# Tuning a nanobody against a bacterial monooxygenase

The target, antibiotic biosynthesis monooxygenase from an Actinomycetota bacterium: MIVSSVYRVNSDDVEEFYSLSKKWLSGLANLPGWISGNVARSVDEVDTWLINQNWVDAGSCRRGLSSSELRPTAFTLAKWMTSDVSTFETLITANTSGVVEFKSDRAFDADTFSLGNNNLDED

The starting binder, a 116-residue nanobody: QVQLQESGGGLVQAGGSLRLSCVASGRTDSDFLTVWFRQAPGKERKFVAAILDDLTTYAESVKGRFTISRDNAKNTVHLQMNSLKPEDTAVYYCHSIAFFFLGSYWGKGTQVTVSS

In silico complex, binder last:
């Protein structure tokens, strides 16, 4: 499970954003099902930052991101948030040791959209 | 399944007020970060205000003029917009940054037009 969030942070706020995002990831890293995460600055766009997260599964991700202890810390970042927030099911992971494939945990289209007269399959 | 419906937009003169509403239908546990974004013609979507539990935050350009609030009994988030300026003209989007089962979703937006 991958979480991707893009932030707009002007130069005056960089130290504050860096500190708060580090605190948030440090707290998340202690939770069950955390794999890894990054705070990164774009090399292509000014004032643009990425926070990404890797979790073992959707349940661990939901419980971790819903943690009442960490919610105030996560909220400190909201003022820099863009609309680019997305969550992805991880299907393939590769590193220097090899390639790992994962089965999808759900019938992505069949169970979610069968009752609403909604035939759009956008995600 | 959760759906978001924005309402309360319209045409208003500068200095006027509007109250936007974002109604969530379906099961909601009040554990979601709700964010208002706005998109002016030809511009990217920009942050306006956010609410999580009792915590609120605002873009500097709207601070003191806009107030975000939540009515948990009705699963509704409001954006009270006072002292409106022409530069507040945009489509306003309510977004739930909720992970899992409820998904990440966008309403169609509500148009706010502030005339001089």
């Amino acid at each position: 499970m991958i979480v991707s969030s893009v932030y707009r942070v002007n130069s005056d706020d960089v130290e504050e954003f860096y500190s708060l995002s580090k605190k948030w990831l440090s707290g998340l890293a202690n939770l069950p099902g955390w794999i890894s995460g990054n705070v990164a600055r774009s090399v292509d766009e000014v004032d643009t930052w990425l926070i990404n997260q890797n979790w073992v599964d959707a349940g661990s991700c939901r419980r971790g991101l819903s943690s009442s202890e960490l919610r105030p810390t996560a909220f400190t970042l909201a003022k820099w948030m863009t609309s680019d927030v997305s969550t992805f099911e991880t299907l393939i992971t590769a590193n220097t040791s090899g390639v790992v494939e994962f089965k999808s945990d759900r019938a992505f289209d069949a169970d979610t959209f069968s009752l609403g007269n909604n035939n759009l399959d956008e995600d | 399944q959760v759906q978001l419906q924005e309402s309360g937009g319209g045409l208003v003169q500068a200095g006027g007020s509007l109250r936007l509403s974002c109604v969530a239908s379906g099961r909601t546990d009040s554990d979601f970060l709700t964010v208002w974004f706005r998109q002016a013609p030809g511009k990217e979507r920009k942050f306006v205000a956010a609410i999580l539990d009792d915590l609120t935050t605002y873009a500097e350009s709207v601070k003191g003029r806009f107030t975000i609030s939540r009515d948990n009994a009705k699963n509704t988030v409001h954006l009270q917009m006072n002292s409106l300026k022409p530069e507040d003209t945009a489509v306003y989007y309510c977004h739930s940054i909720a992970f899992f089962f409820l998904g990440s979703y966008w309403g169609k937006g509500t148009q706010v037009t502030v005339s001089s």

Residues are numbered sequentially along each chain, without an antibody numbering scheme. All structures and binding effects here were computed, and none was measured.

The site combined a helical stretch of the target, including Arg62, Leu65, Arg71 and Phe75, with the loop from Met81 to Val85. At the start, the binder's CDR1 and CDR2 gathered around Phe75, while CDR3 reached Arg62, Leu65 and the loop. The binder's framework also met the loop, and its Glu44 formed a salt bridge with the target's Arg8.

## Step 1: Phe100 in CDR3

Consider asparagine in place of the binder's Phe100, which rested against the target's Arg62. Relative to the starting design, predicted affinity was neither raised nor lowered, so the mutation was dropped. The pose shifted, and asparagine met both Arg62 and Leu65. An aromatic ring seemed dispensable here.

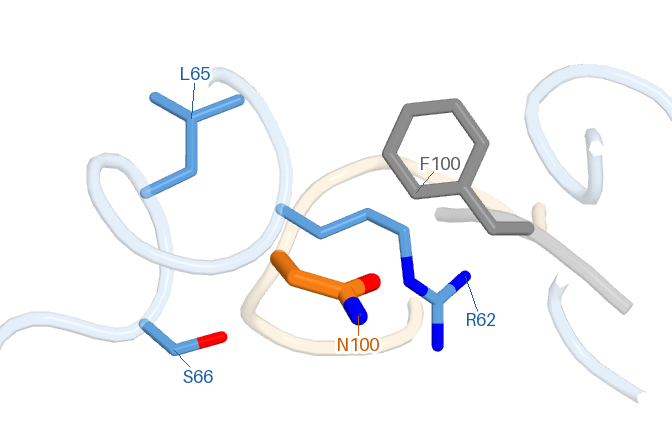
Asparagine (orange) in place of Phe100 (gray) near the target's Arg62, Leu65 and Ser66 (blue), with the old binder laid onto the new pose. The close-ups each come from a single predicted structure, whose polar contacts are dashed; a bond that most other predictions lack is treated as absent in the text.

## Step 2: Phe99 in CDR3

Next came tyrosine in place of Phe99, whose ring lay against the target's Leu65. Predicted binding improved, and this design became the running best.

Tyrosine kept Leu65 and reached the target's Arg71, while the binder's Leu102 gained the target's Ala58 and its Ile97 lost Met81. A ring with a polar group may suit a spot between a hydrophobic leucine and a charged arginine.

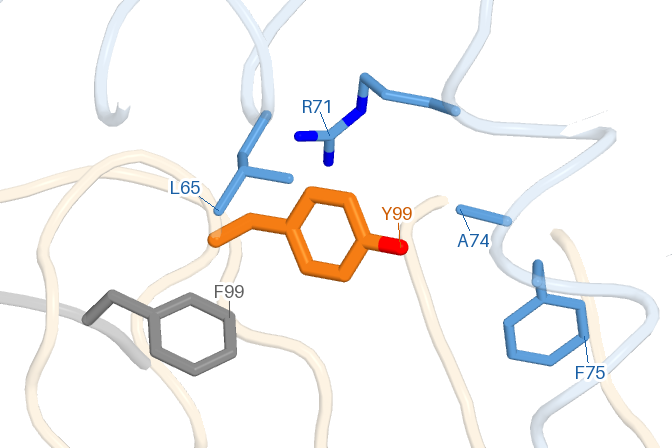
Tyrosine in place of Phe99 near the target's Leu65 and Arg71, with the old binder laid onto the new pose.

## Step 3: Leu102 in CDR3

This step put valine in place of Leu102, which touched the target's Met1, Ala58 and Cys61. What it did, basically, was leave predicted binding as it was, and leucine stayed. The shorter valine only grazed the target's Thr87, and the binder's Tyr99 lost Arg71. Those lost contacts apparently mattered little.

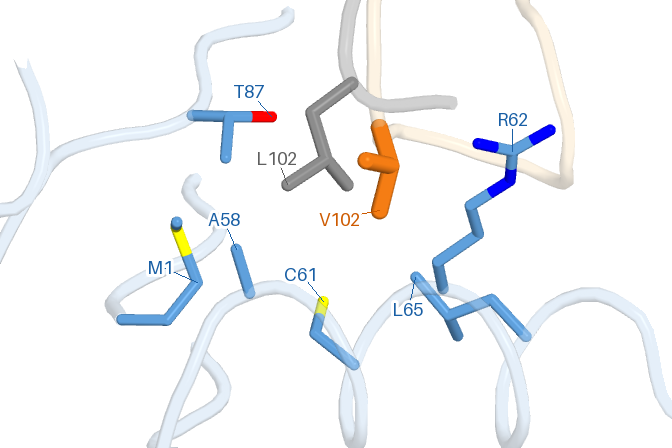
Valine in place of Leu102, with the target's Met1, Ala58, Cys61 and Thr87.

## Step 4: Leu52 in CDR2 and Tyr99 in CDR3

Consider valine in place of Leu52 together with arginine in place of Tyr99. The leucine lay against the target's Arg71 and Phe75, and the tyrosine against Leu65 and Arg71. Predicted affinity fell far below the running best, and both were discarded.

The complex could not be modelled reliably. Arginine may have been repelled by the target's Arg71, or valine may have been too short to cover Phe75, but the two effects could not be separated.

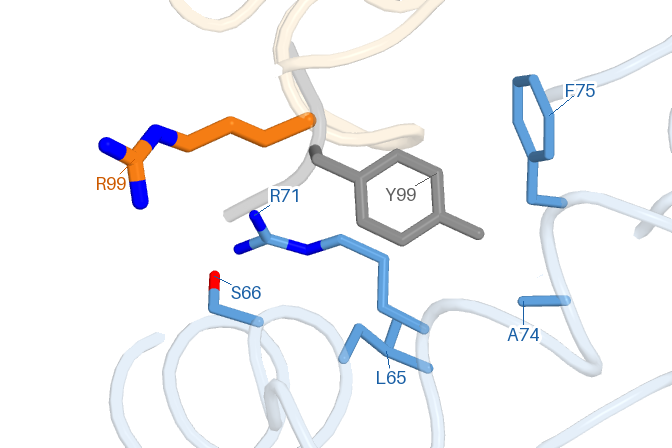
Arginine in place of Tyr99, with the target's Leu65, Arg71 and Phe75.

## Step 5: Tyr99 in CDR3

Here tryptophan went in place of Tyr99, the neighbor of the target's Leu65 and Arg71. Predicted binding remained comparable, and tyrosine stayed. Tryptophan only brushed those residues and Ser66. It too is an aromatic with a polar group, which may explain why it could stand in, though the light contacts did not show this.

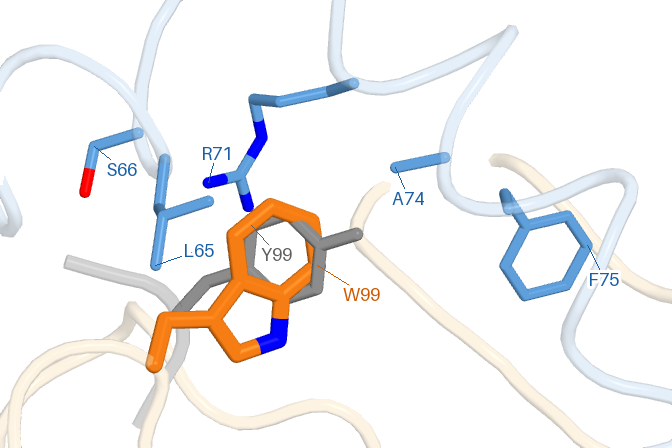
Tryptophan in place of Tyr99, with the target's Leu65, Ser66 and Arg71.

## Step 6: Phe100 in CDR3

The mutation was isoleucine in place of Phe100, still lying against the target's Arg62. What it did was leave expected binding essentially unchanged, so it was not kept. Isoleucine skimmed Arg62 and Ser66. With both a polar and an aliphatic replacement tolerated, the position looked undemanding.

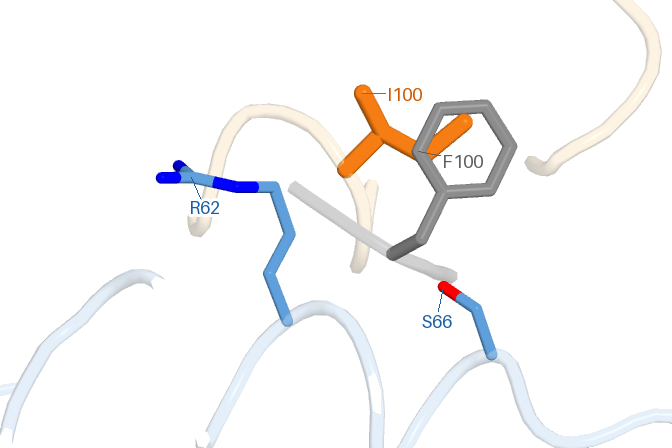
Isoleucine in place of Phe100, with the target's Arg62 and Ser66.

## Step 7: Leu55 in CDR2

Consider methionine in place of Leu55, which sat on the target's Pro72 and Phe75. Relative to the running best, predicted affinity was raised, and methionine was carried forward with Tyr99.

Methionine held both contacts and added the target's Arg71, although the binder's Tyr99 lost that arginine and its Leu102 lost Met1. A long, flexible hydrophobic chain probably followed this helical surface better than a branched one.

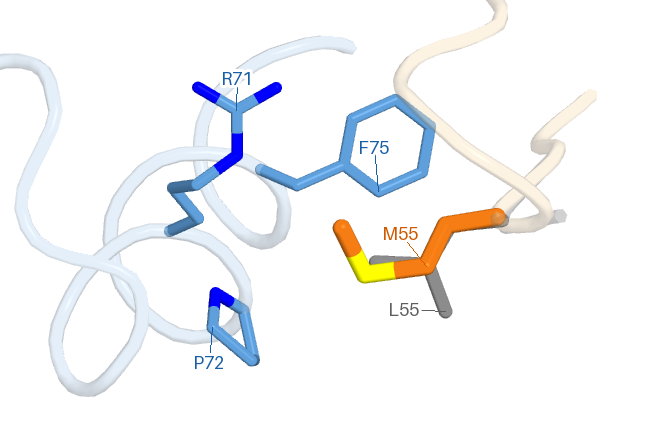
Methionine in place of Leu55, with the target's Arg71, Pro72 and Phe75.

## Step 8: Ala50 in CDR2

This step tried tyrosine in place of Ala50, whose methyl group touched the target's Phe75. Predicted binding deteriorated sharply, and alanine stayed. No dependable arrangement of the complex emerged. Most likely the space beside Phe75 could take a methyl group but not a whole ring.

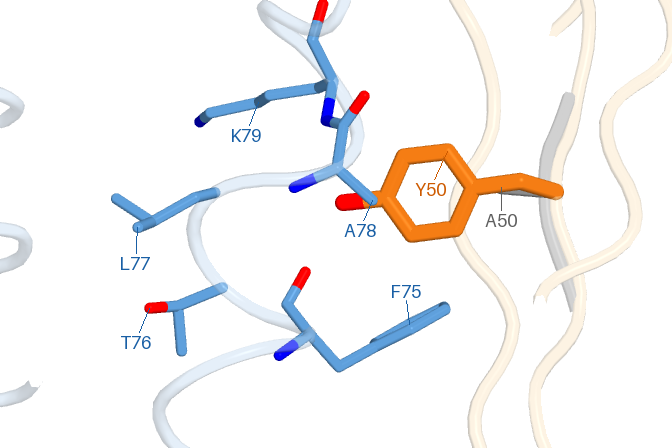
Tyrosine in place of Ala50 near the target's Phe75, Ala78 and Lys79, with the variant laid onto the earlier design's pose.

## Step 9: Ile51 and Met55 in CDR2

Methionine went in place of Ile51, which just grazed the target's Phe75, and alanine in place of Met55, which spanned Arg71, Pro72 and Phe75. What the pair did, basically, was reduce predicted binding, and neither was kept.

Met51 was as marginal as the isoleucine, while Ala55 retained only Phe75. Lost reach at position 55 was the likelier cause, though neither mutation was tested alone.

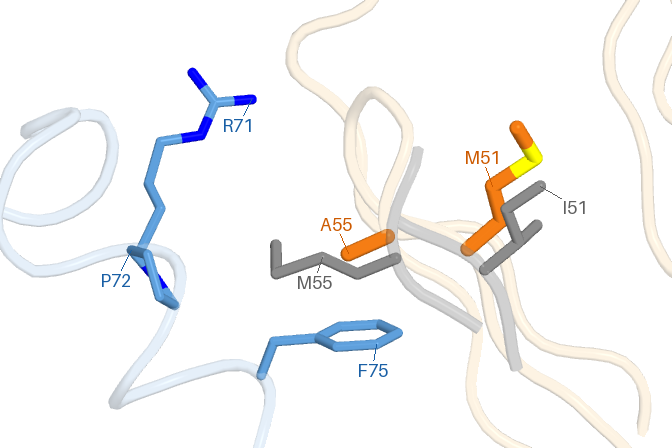
Alanine in place of Met55 and methionine in place of Ile51, with the target's Arg71, Pro72 and Phe75.

## Step 10: Ala50 and Met55 in CDR2

Consider valine in place of both Ala50 and Met55. Each touched the target's Phe75, and the methionine also covered Arg71 and Pro72. Predicted affinity dropped steeply from the running best, and the pair was discarded.

The binder's placement was too uncertain to read contacts from. Crowding at position 50 would fit step 8, and shortening position 55 would fit step 9, so either or both could have been responsible.

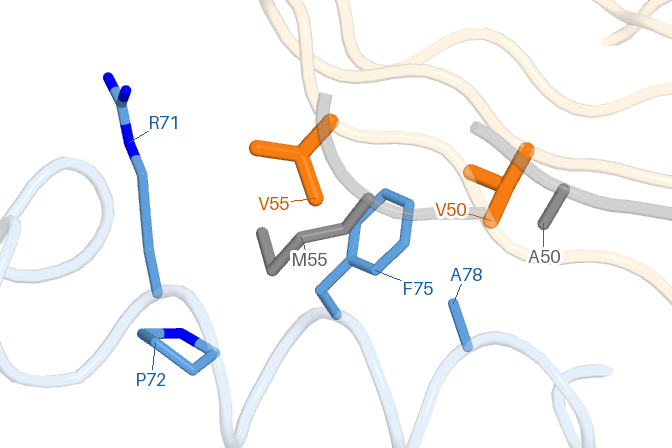
Valines in place of Met55 and Ala50, with the target's Arg71, Pro72, Phe75 and Ala78.

## Step 11: Ser30 in CDR1

Next was aspartate in place of Ser30, which had no consistent contact with the target. Predicted binding remained comparable, and serine stayed. Aspartate made only glancing contact with the target's Arg71, probably too little for the opposite charges to help.

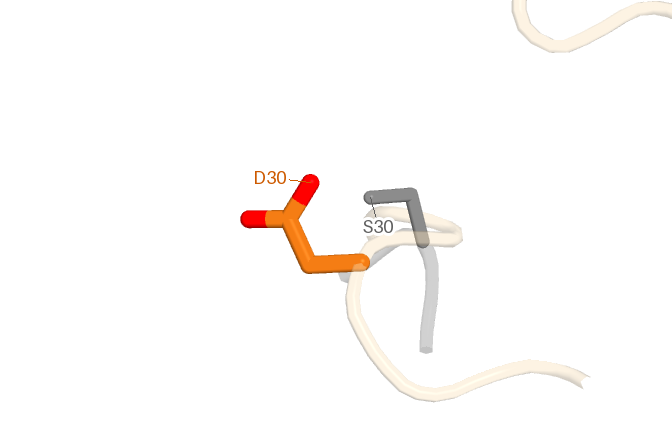
Aspartate in place of Ser30, with no target residue near enough to draw.

## Step 12: Asp31 in CDR1

This step put asparagine in place of Asp31, which formed a salt bridge with the target's Arg71. What it did was leave modelled binding about where it was, so aspartate stayed. The neutral amide lost the bridge but still lay against Arg71. Exposed salt bridges often contribute little, which may have applied here.

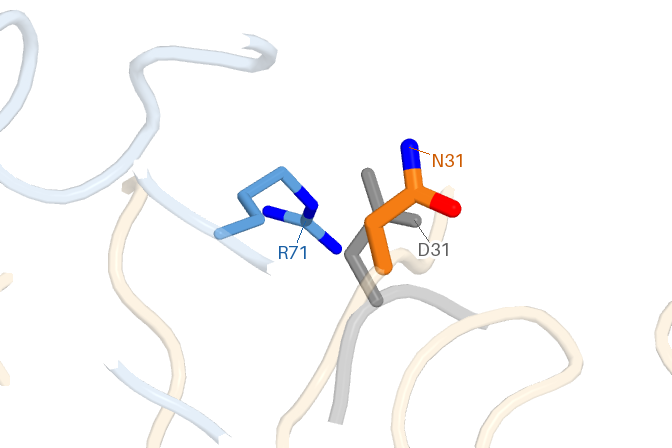
Asparagine in place of Asp31, with the target's Arg71.

## Step 13: Phe101 in CDR3

Consider tyrosine in place of Phe101, which by now rested on the target's Thr87. Predicted affinity was neither raised nor lowered, and the running best stood. In a shifted pose, tyrosine met the target's Val3 and Val85 and made a backbone hydrogen bond with Thr87. These contacts did not explain the lack of gain.

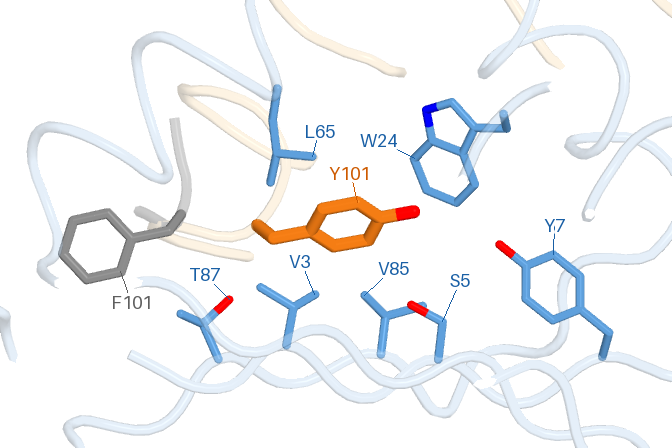
Tyrosine in place of Phe101, with the target's Val3, Val85 and Thr87.

## Step 14: Leu33 in CDR1 and Phe100 in CDR3

Isoleucine went in place of Leu33, which touched the target's Phe75 and Met81, and glutamate in place of Phe100, which touched Arg62. Predicted binding improved greatly, and both mutations joined the running best.

The pose shifted. Ile33 settled against the target's Ala74, Phe75 and Ala78, while Glu100 only brushed Arg62 and Ser66. The binder's Val35, Phe37 and His95 gained the target's Ala78, Lys79 and Met81, respectively, as some contacts with the target's Thr82, Ser83 and Val85 were lost.

Isoleucine's branching may have seated the binder more snugly on the helix, and glutamate may have complemented Arg62, though no salt bridge appeared. Neither mutation could be credited alone.

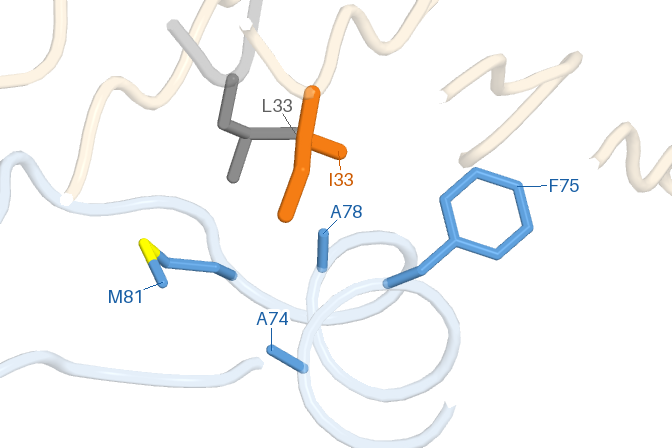
Isoleucine in place of Leu33, with the target's Ala74, Phe75, Ala78 and Met81.

## Step 15: Asp31 in CDR1

Asparagine in place of Asp31 was tried on the new running best, where aspartate lay against the target's Arg71 and formed a salt bridge with it. What it did, basically, was leave predicted binding as it was, and aspartate stayed. Asparagine merely grazed Arg71, again suggesting that this charge was optional.

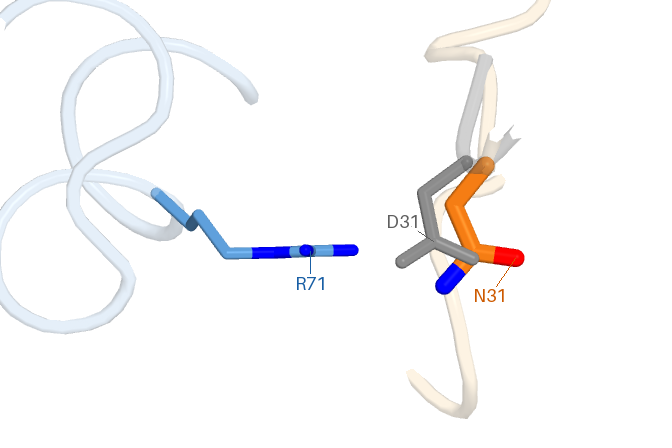
Asparagine in place of Asp31, beside the target's Arg71.

## Step 16: Phe101 in CDR3

Consider glutamate in place of Phe101, now only lightly touching the target's Arg62. Expected affinity stayed level with the running best, so the mutation was dropped. Glutamate was just as loosely engaged with Arg62, and the position was probably too peripheral for its chemistry to matter.

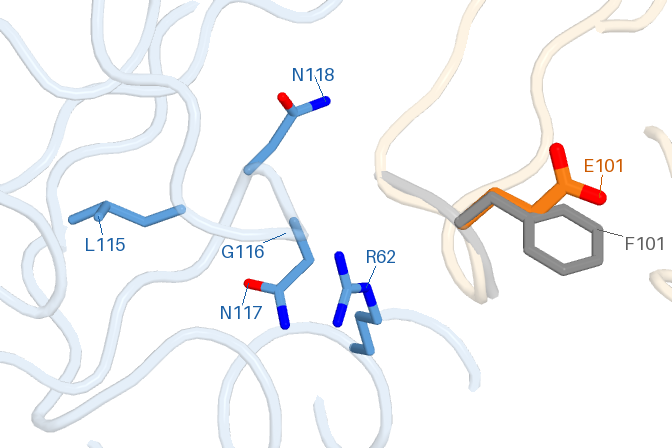
Glutamate in place of Phe101, with the target's Arg62 and Leu115 to Asn118.

## Step 17: Tyr105 in CDR3

This step put lysine in place of Tyr105, which skimmed the target's Asp84. Predicted binding remained comparable, and tyrosine stayed. Lysine also only skimmed Asp84 and formed no salt bridge, so a nearby opposite charge was apparently not enough.

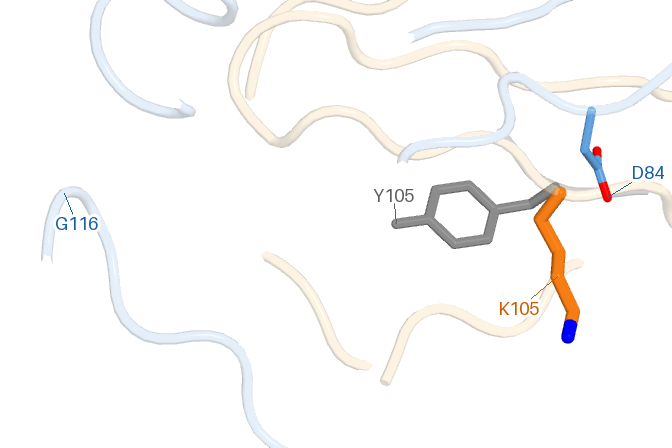
Lysine in place of Tyr105, with the target's Asp84 and Gly116.

## The resulting design

The overall best came from step 14 and carried Ile33, Met55, Tyr99 and Glu100. Its interface was modelled with confidence, and its predicted binding was far better than at the start.

Its sequence: QVQLQESGGGLVQAGGSLRLSCVASGRTDSDFITVWFRQAPGKERKFVAAILDDMTTYAESVKGRFTISRDNAKNTVHLQMNSLKPEDTAVYYCHSIAYEFLGSYWGKGTQVTVSS

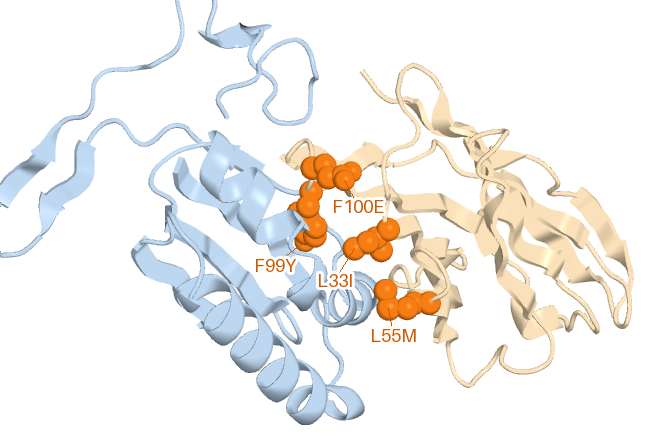
The whole final complex, with the target pale blue, the binder pale orange and the side chains that differ from the start as orange spheres.

## What this target wants from a binder

The predictions favored a close, largely hydrophobic fit around the target's Phe75, supplied by the binder's Ile33, Ala50, Leu52, Met55 and Thr57. They favored tiny alanine at position 50 and long, flexible methionine at 55. Isoleucine at 33 was favored together with glutamate at 100.

At binder position 99, the predictions favored an aromatic with a polar group. Tyr99 ended up against the target's Trp24, Leu65, Ser66 and Val85. The binder's Asp31, Asp53 and Glu44 formed salt bridges with target arginines, and its Ser104 and Trp106 hydrogen-bonded to the target's Asp84. Of these polar residues only Asp31 was varied, and its charge appeared dispensable.

The predictions argued against bulk at position 50 and, less certainly because the mutations came in pairs, against shorter side chains at 52 and 55 or arginine at 99. Adding charges at the rim, at binder positions 30, 101 or 105, brought no predicted benefit.